The target is an Asgard group dinitrogenase iron-molybdenum cofactor biosynthesis domain-containing protein.

Target sequence: MKVAIPVSSKIDNPTMFNRFGRAKYFCIIETEDETAVFLDNPAVDARGGAGLRAVEFLVENGVQSVIVPQLGPNADRALRAANVSIFQGEQLPVKDLISKLKNEDLRKI

Starting nanobody, numbered sequentially: QVQLVESGGGLVQAGGSLRLSCAASGSSFIFLFMGWYRQAPGKQRELVAAISRKQVAIYADSVKGRFTLSRDNAKNTVYLQMNSLKPEDTAVYYCNVFSGGSYWGQGTQVTVSS

Computed backbone of the complex, before any changes:
Amino acid sequence: MKVAIPVSSKIDNPTMFNRFGRAKYFCIIETEDETAVFLDNPAVDARGGAGLRAVEFLVENGVQSVIVPQLGPNADRALRAANVSIFQGEQLPVKDLISKLKNEDLRKI
Amino acid sequence: QVQLVESGGGLVQAGGSLRLSCAASGSSFIFLFMGWYRQAPGKQRELVAAISRKQVAIYADSVKGRFTLSRDNAKNTVYLQMNSLKPEDTAVYYCNVFSGGSYWGQGTQVTVSS
Repeated sequence: MKVAIPVSSKIDNPTMFNRFGRAKYFCIIETEDETAVFLDNPAVDARGGAGLRAVEFLVENGVQSVIVPQLGPNADRALRAANVSIFQGEQLPVKDLISKLKNEDLRKI
Repeated sequence: QVQLVESGGGLVQAGGSLRLSCAASGSSFIFLFMGWYRQAPGKQRELVAAISRKQVAIYADSVKGRFTLSRDNAKNTVYLQMNSLKPEDTAVYYCNVFSGGSYWGQGTQVTVSS
């Protein structure tokens, strides 16, 4: 399952960024083998519609779920319309969030 | 290859209305999102509105309550009704459709005179 987490840096095991659509990067993790890639978020500097553009980008990259902080209403609507599962996370390192997801310790919203 | 045919732009006085249309052809895709972006001279392209195949609409804050987006899935066509137009709505309006990738129209000019 491909999971995206918003991050502000490409360092090893970065902490989740506090915004979804304006994150500088997305960390895309395959949960079966925990391989990860970092992708530049094309929506980071969007004047409007950053949430929608970010969702479209993640869908293009085969993302099935996100671990996110608080969402604005447009990002929420776009994720649900795209059938992307939404998990509520805290600003924790990516590896901790993936561990919590695998243990069913994250709220699905 | 997806082709987008935009219509309905033009010159209108402030307080007036315009209706934009965009028909998608050349594909059997049912697009996840259809909608409109706009770009004023010297500014970045910005979302105006988008609507999902299930009729869930997303609007930019600057147009909410004045603009209405609708789509006809059978015709692969999206419509933007623009009411209470202001000079700051002056821009090139681009049709956009998304399903696994984005496709863009050539743009249609909307000019709102004071």

Every structure and outcome here is a computed prediction, and none comes from an experiment.

Problem: The binder's Phe33, in CDR1, packs against the target's Leu52, Glu56, Ala78 and Ala81, while Gly100, in CDR3, grazes Glu60. What does F33W/G100R do?

Solution: Predicted affinity decreases sharply, so the start remains the best design so far. No reliable pose emerges, but both edits add bulk and may crowd the target's helices.

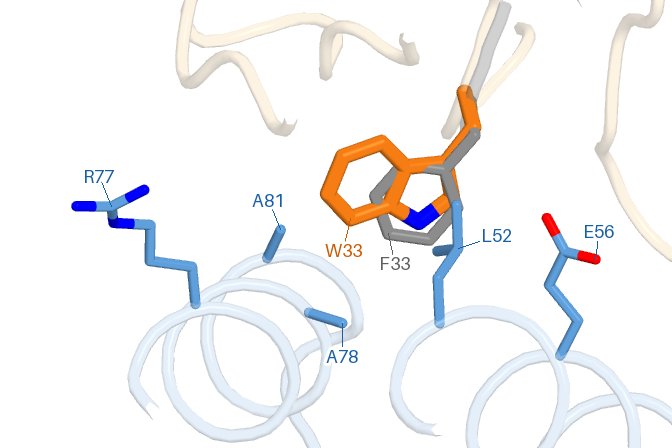
F33W near target Leu52, Glu56, Ala78 and Ala81, with the old side chain gray, the new one orange and target residues blue. Only one of the repeated predictions is pictured each time, with dashes for its possible hydrogen bonds; a bond that most other predictions lack is treated as absent in the text.

Problem: How does A57R/G100V fare, given that Ala57, in CDR2, brushes target Arg77 and Gly100 brushes target Glu60?

Solution: It underperforms badly in silico and is dropped, with no dependable pose. The new arginine might repel Arg77, or valine might strain a loop that relies on glycine's flexibility.

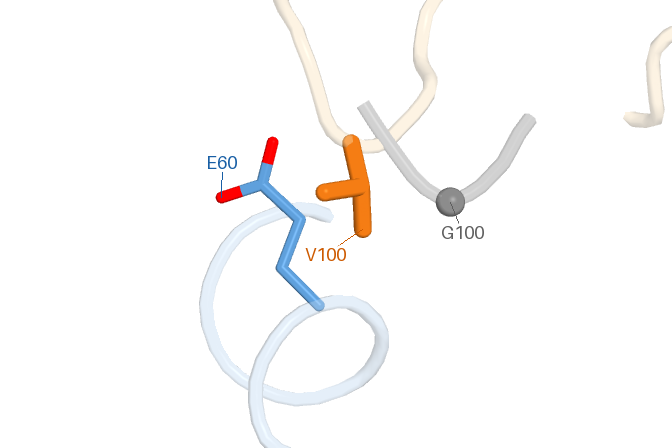
G100V overlaid on the earlier pose, beside target Glu60.

Problem: Phe33 rests on target Leu52, Glu56, Ala78 and Ala81, and Ser52, in CDR2, just reaches Ala81. What follows from F33N/S52L?

Solution: The variant is predicted to bind far more weakly and is discarded. Its placement is uncertain, but polar asparagine seems a poor substitute for a ring on this largely nonpolar patch, and leucine may not fit.

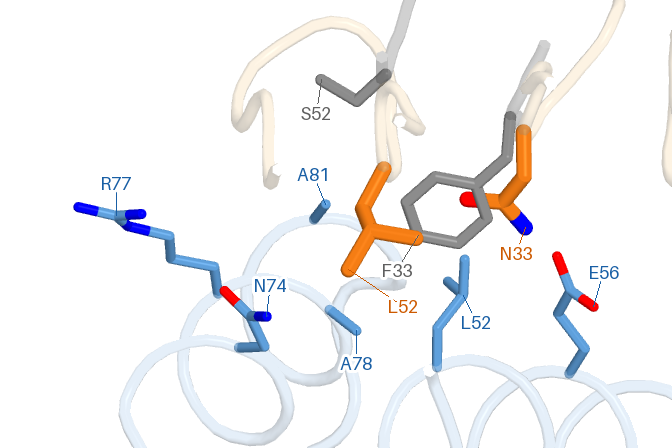
F33N/S52L overlaid on the earlier pose, near target Leu52, Glu56, Ala78 and Ala81.

Problem: In CDR2, Ile58 lies against target Asn74, Arg77 and Ala78, and Tyr59 makes a backbone hydrogen bond to Asn74. What about I58A/Y59M?

Solution: Predicted affinity decreases, and the start stays. The pose is unresolved. Methionine could still make a backbone bond, whereas alanine probably gives up much of isoleucine's packing.

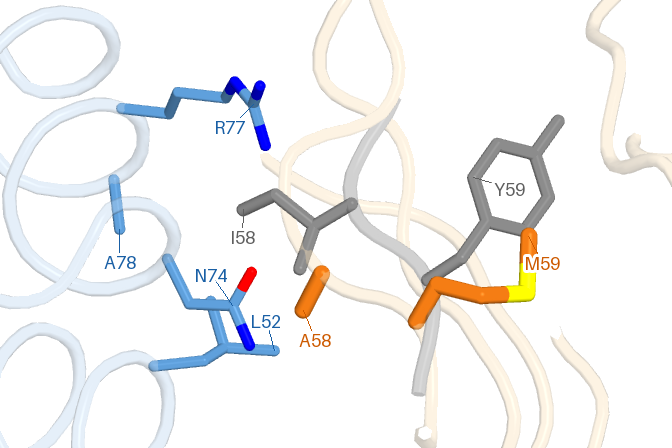
I58A/Y59M near target Leu52, Asn74, Arg77 and Ala78.

Problem: What happens with L32F/S102G, where Leu32, in CDR1, leans on target Ala82 and Ser102, in CDR3, skims Glu56 and Glu60?

Solution: Modelled binding is much weaker, and the pair is set aside. With no trustworthy pose, we can only suspect that the ring is too large or that glycine loosens CDR3.

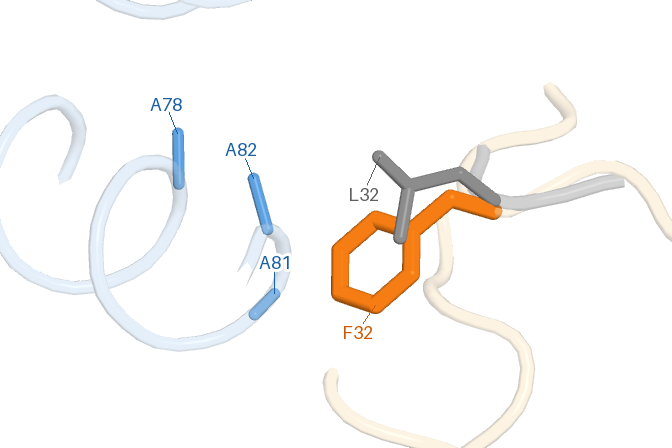
L32F overlaid on the earlier pose, near target Ala78, Ala81 and Ala82.

Problem: Leu32 packs against target Ala82, and Ser99, in CDR3, has no lasting contact. How does L32I/S99D compare?

Solution: It outperforms the start in silico and becomes the best design so far. Ile32 still meets Ala82, a natural partner for an aliphatic side chain, and Asp99 makes no stable contact. These contacts don't explain the gain.

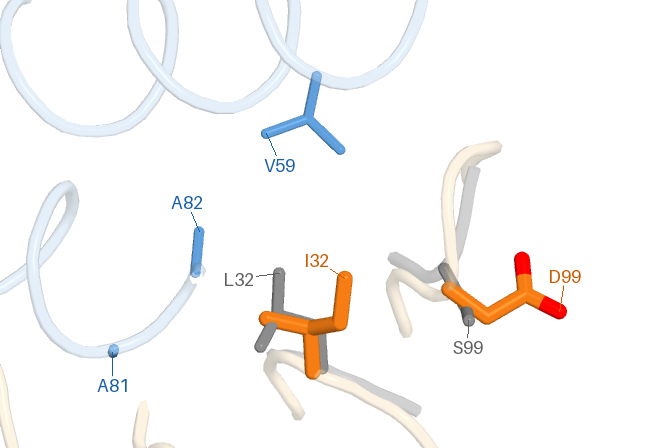
L32I/S99D with target Val59, Ala81 and Ala82.

Problem: Ser52 and Tyr59 now sit lightly against target Ala81 and Asn74, respectively. What is the effect of S52R/Y59H?

Solution: Predicted affinity decreases steeply, and neither edit is kept. The complex cannot be modelled with confidence. Arginine may be too long for the space by Ala81, though histidine could also contribute.

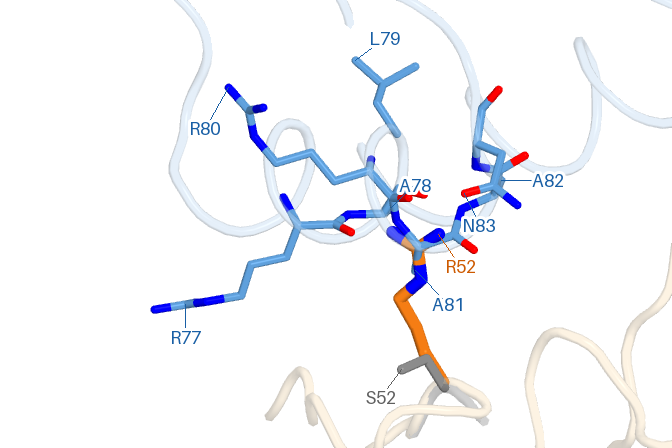
S52R overlaid on the earlier pose, beside target Arg77 through Asn83.

Problem: Ile32 covers target Ala82, and Phe33 covers Leu52, Glu56, Ala78 and Ala81. Where does I32D/F33L lead?

Solution: This pair underperforms by a wide margin in silico and is dropped. No clear pose forms. Burying aspartate against alanine is probably costly, and leucine may not span the ring's footprint.

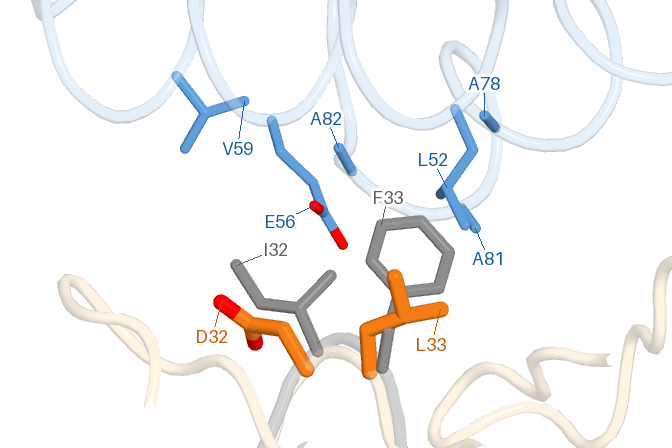
I32D/F33L overlaid on the earlier pose, near target Leu52, Glu56, Ala78, Ala81 and Ala82.

Problem: With Ile58 against target Asn74, Arg77 and Ala78, and Gly101, in CDR3, grazing Glu60, what does I58N/G101R bring?

Solution: It is predicted to bind much more weakly and goes no further. The pose is unreliable, but asparagine would offer less nonpolar surface to the helix, a plausible cost.

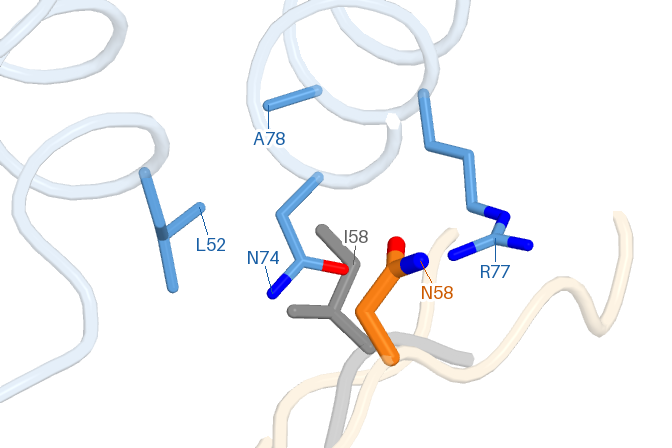
I58N overlaid on the earlier pose, near target Leu52, Asn74, Arg77 and Ala78.

Problem: F33G/A57R removes the ring from target Leu52, Glu56, Ala78 and Ala81, and lengthens a side chain that brushes Arg77. What results?

Solution: A large decrease in predicted affinity rules it out, again without a credible pose. Glycine would leave a gap, and the two arginines may repel each other.

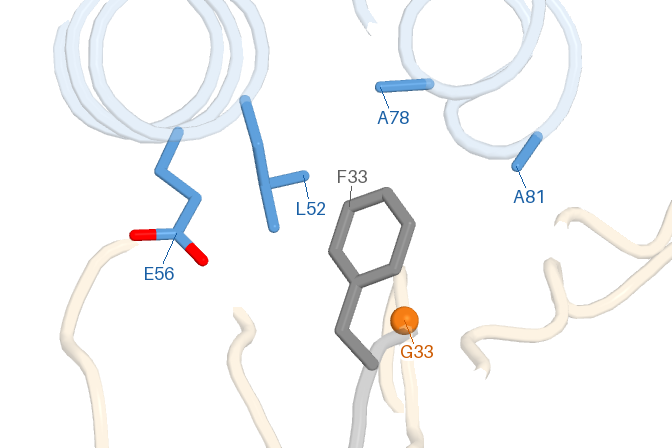
F33G near target Leu52, Glu56, Ala78 and Ala81.

Problem: Ser28, in CDR1, makes no consistent contact, and Ser52 grazes target Ala81. How does S28D/S52A do?

Solution: Predicted affinity increases, making this the best design so far. Asp28 has no regular partner, and Ala52 still only grazes Ala81. Losing a hydroxyl beside a methyl group may help, but the two edits cannot be separated.

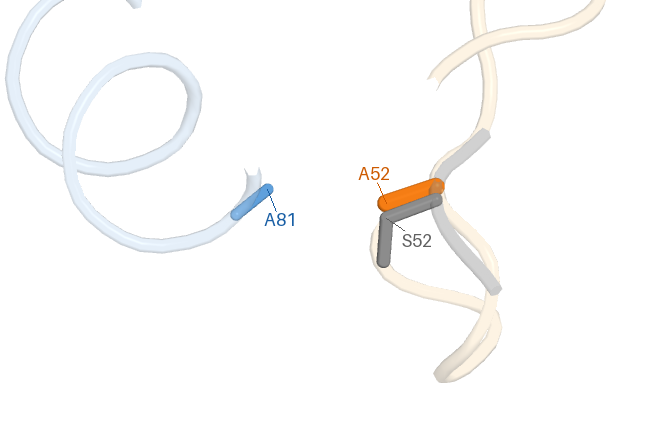
S52A beside target Ala81.

Problem: Ala52 brushes target Ala81, while Phe98, in CDR3, lies across Glu56, Val59 and Glu60. What does A52S/F98N change?

Solution: The variant underperforms heavily in silico, lacks a convincing pose and is discarded. Earlier designs accommodated Ser52, so losing the ring is the likelier cause, though it is not isolated.

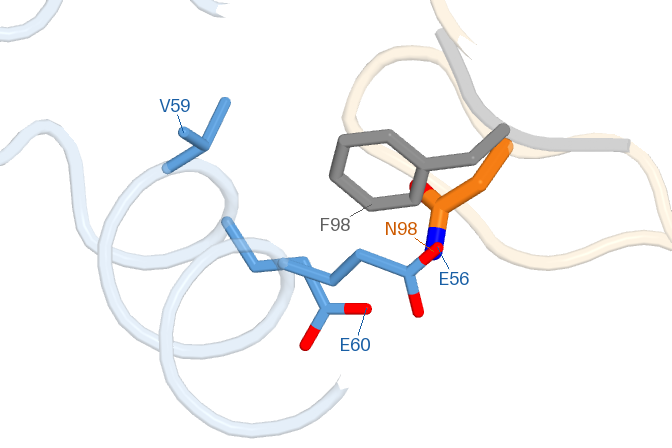
F98N overlaid on the earlier pose, near target Glu56, Val59 and Glu60.

Problem: Phe98 packs against target Glu56, Val59 and Glu60, and Gly100 skims the last two. What about F98N/G100K?

Solution: Predicted binding is far weaker, so both edits are dropped. Asn98 packs against and hydrogen-bonds to Glu56, and Lys100 forms a backbone hydrogen bond with Glu60. The binder's Ile32 picks up Val59, and its Val56 shifts from Arg77 to Ala81. Exposed hydrogen bonds compete with water and probably cannot replace the ring's packing.

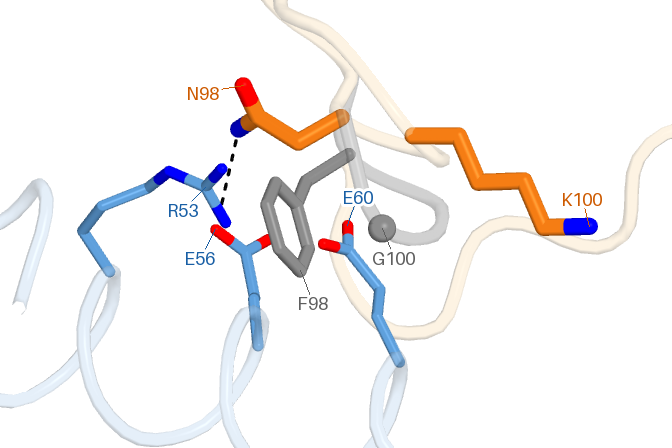
F98N/G100K near target Arg53, Glu56 and Glu60, with the old binder laid onto the new pose.

Problem: Ile32 meets target Ala82, and Phe98 meets Glu56, Val59 and Glu60. How does I32L/F98L fare?

Solution: Predicted affinity decreases greatly, and the pair is not kept. No firm pose emerges. Leu32 packed against Ala82 in the start, which suggests that position 98 may need a broad ring as well as nonpolar character.

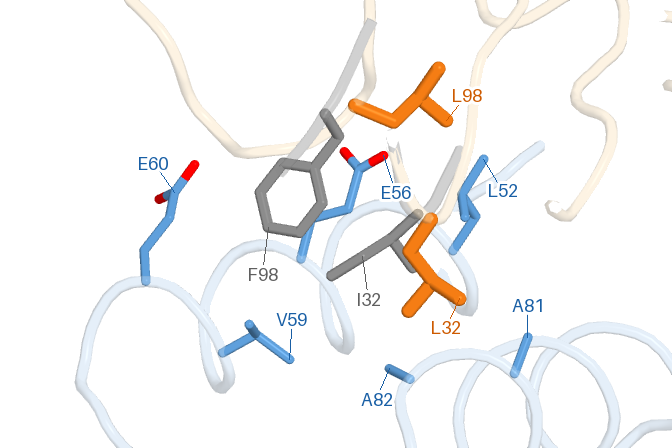
I32L/F98L overlaid on the earlier pose, near target Glu56, Val59, Glu60 and Ala82.

Problem: Phe29, in CDR1, has no sustained contact, and Gly101 grazes target Glu60. What comes of F29S/G101R?

Solution: It is predicted to bind more tightly and becomes the best design so far. Neither new residue holds a contact, so the reason is unclear. Arg101 can evidently be tolerated, which points tentatively to I58N in the earlier I58N/G101R loss.

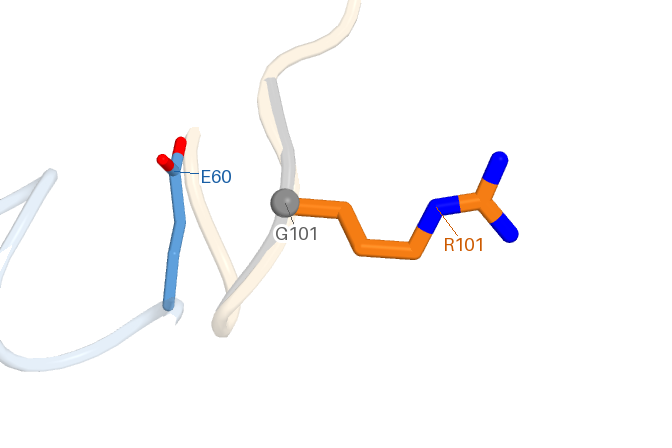
G101R with target Glu60.

Problem: Ala50, in CDR2, just reaches target Leu52, and Ile58 now rests on Asn74 and Arg77. What does A50I/I58E do?

Solution: It underperforms severely in silico and is set aside, with its pose in doubt. Glutamate could in principle pair with Arg77, but it sacrifices nonpolar surface, and Ile50 may crowd Leu52.

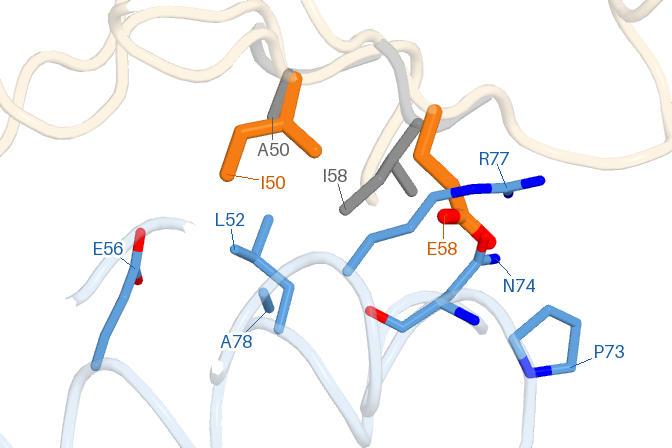
A50I/I58E overlaid on the earlier pose, near target Leu52, Asn74, Arg77 and Ala78.

Problem: Ile58 packs against target Asn74 and Arg77, and Gly100 brushes Val59 and Glu60. How does I58L/G100A compare?

Solution: Predicted affinity decreases, so neither edit is kept. Leu58 retains its partners and adds Leu52, while Ala100 brushes only Glu60. The added contact does not account for the loss, which may reflect isoleucine's shape or glycine's flexibility.

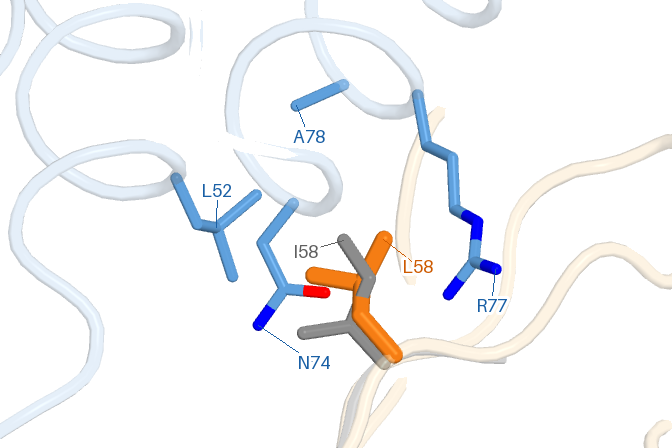
I58L near target Leu52, Asn74, Arg77 and Ala78.

The overall best design carries S28D/F29S/L32I/S52A/S99D/G101R. It is predicted to bind far more tightly than the start, with moderate confidence in its interface.

Final sequence: QVQLVESGGGLVQAGGSLRLSCAASGSDSIFIFMGWYRQAPGKQRELVAAIARKQVAIYADSVKGRFTLSRDNAKNTVYLQMNSLKPEDTAVYYCNVFDGRSYWGQGTQVTVSS

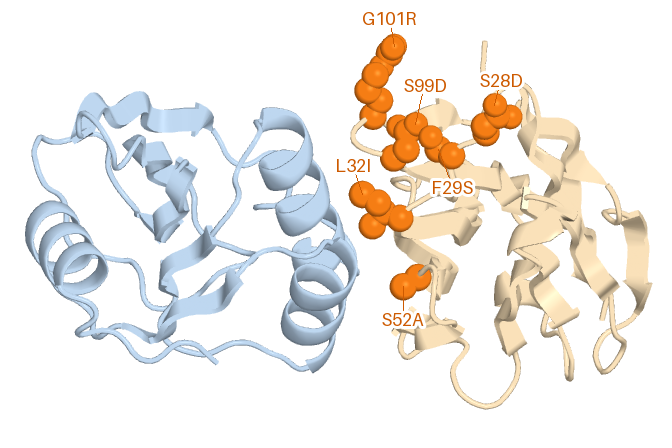
The final complex, with the target pale blue, the binder pale orange and side chains that differ from the start as orange spheres.

For this target, the predictions favor nonpolar packing against its helices. The binder's Phe33 covers Leu52, Glu56, Ala78 and Ala81, and Phe98 covers Glu56, Val59 and Glu60. Branched aliphatic side chains complete the patch, with Ile32 on Ala82 and Ile58 on Asn74 and Arg77. The binder's Val56, Leu47 and Gln44, never edited, pack against the target's Arg77, Gly49 and Leu52, and Arg47, respectively.

Since edits came in pairs, advice on single positions is inference. The predictions favor keeping both phenylalanines, isoleucine at 32 and 58, small residues at 50, 52 and 57, and glycine at 100. They tolerate charged or polar residues at 28, 29, 99 and 101, which make no lasting contact. Avoid adding bulk where the binder already brushes the target, and avoid trading nonpolar packing for polar groups, even beside the target's charged residues.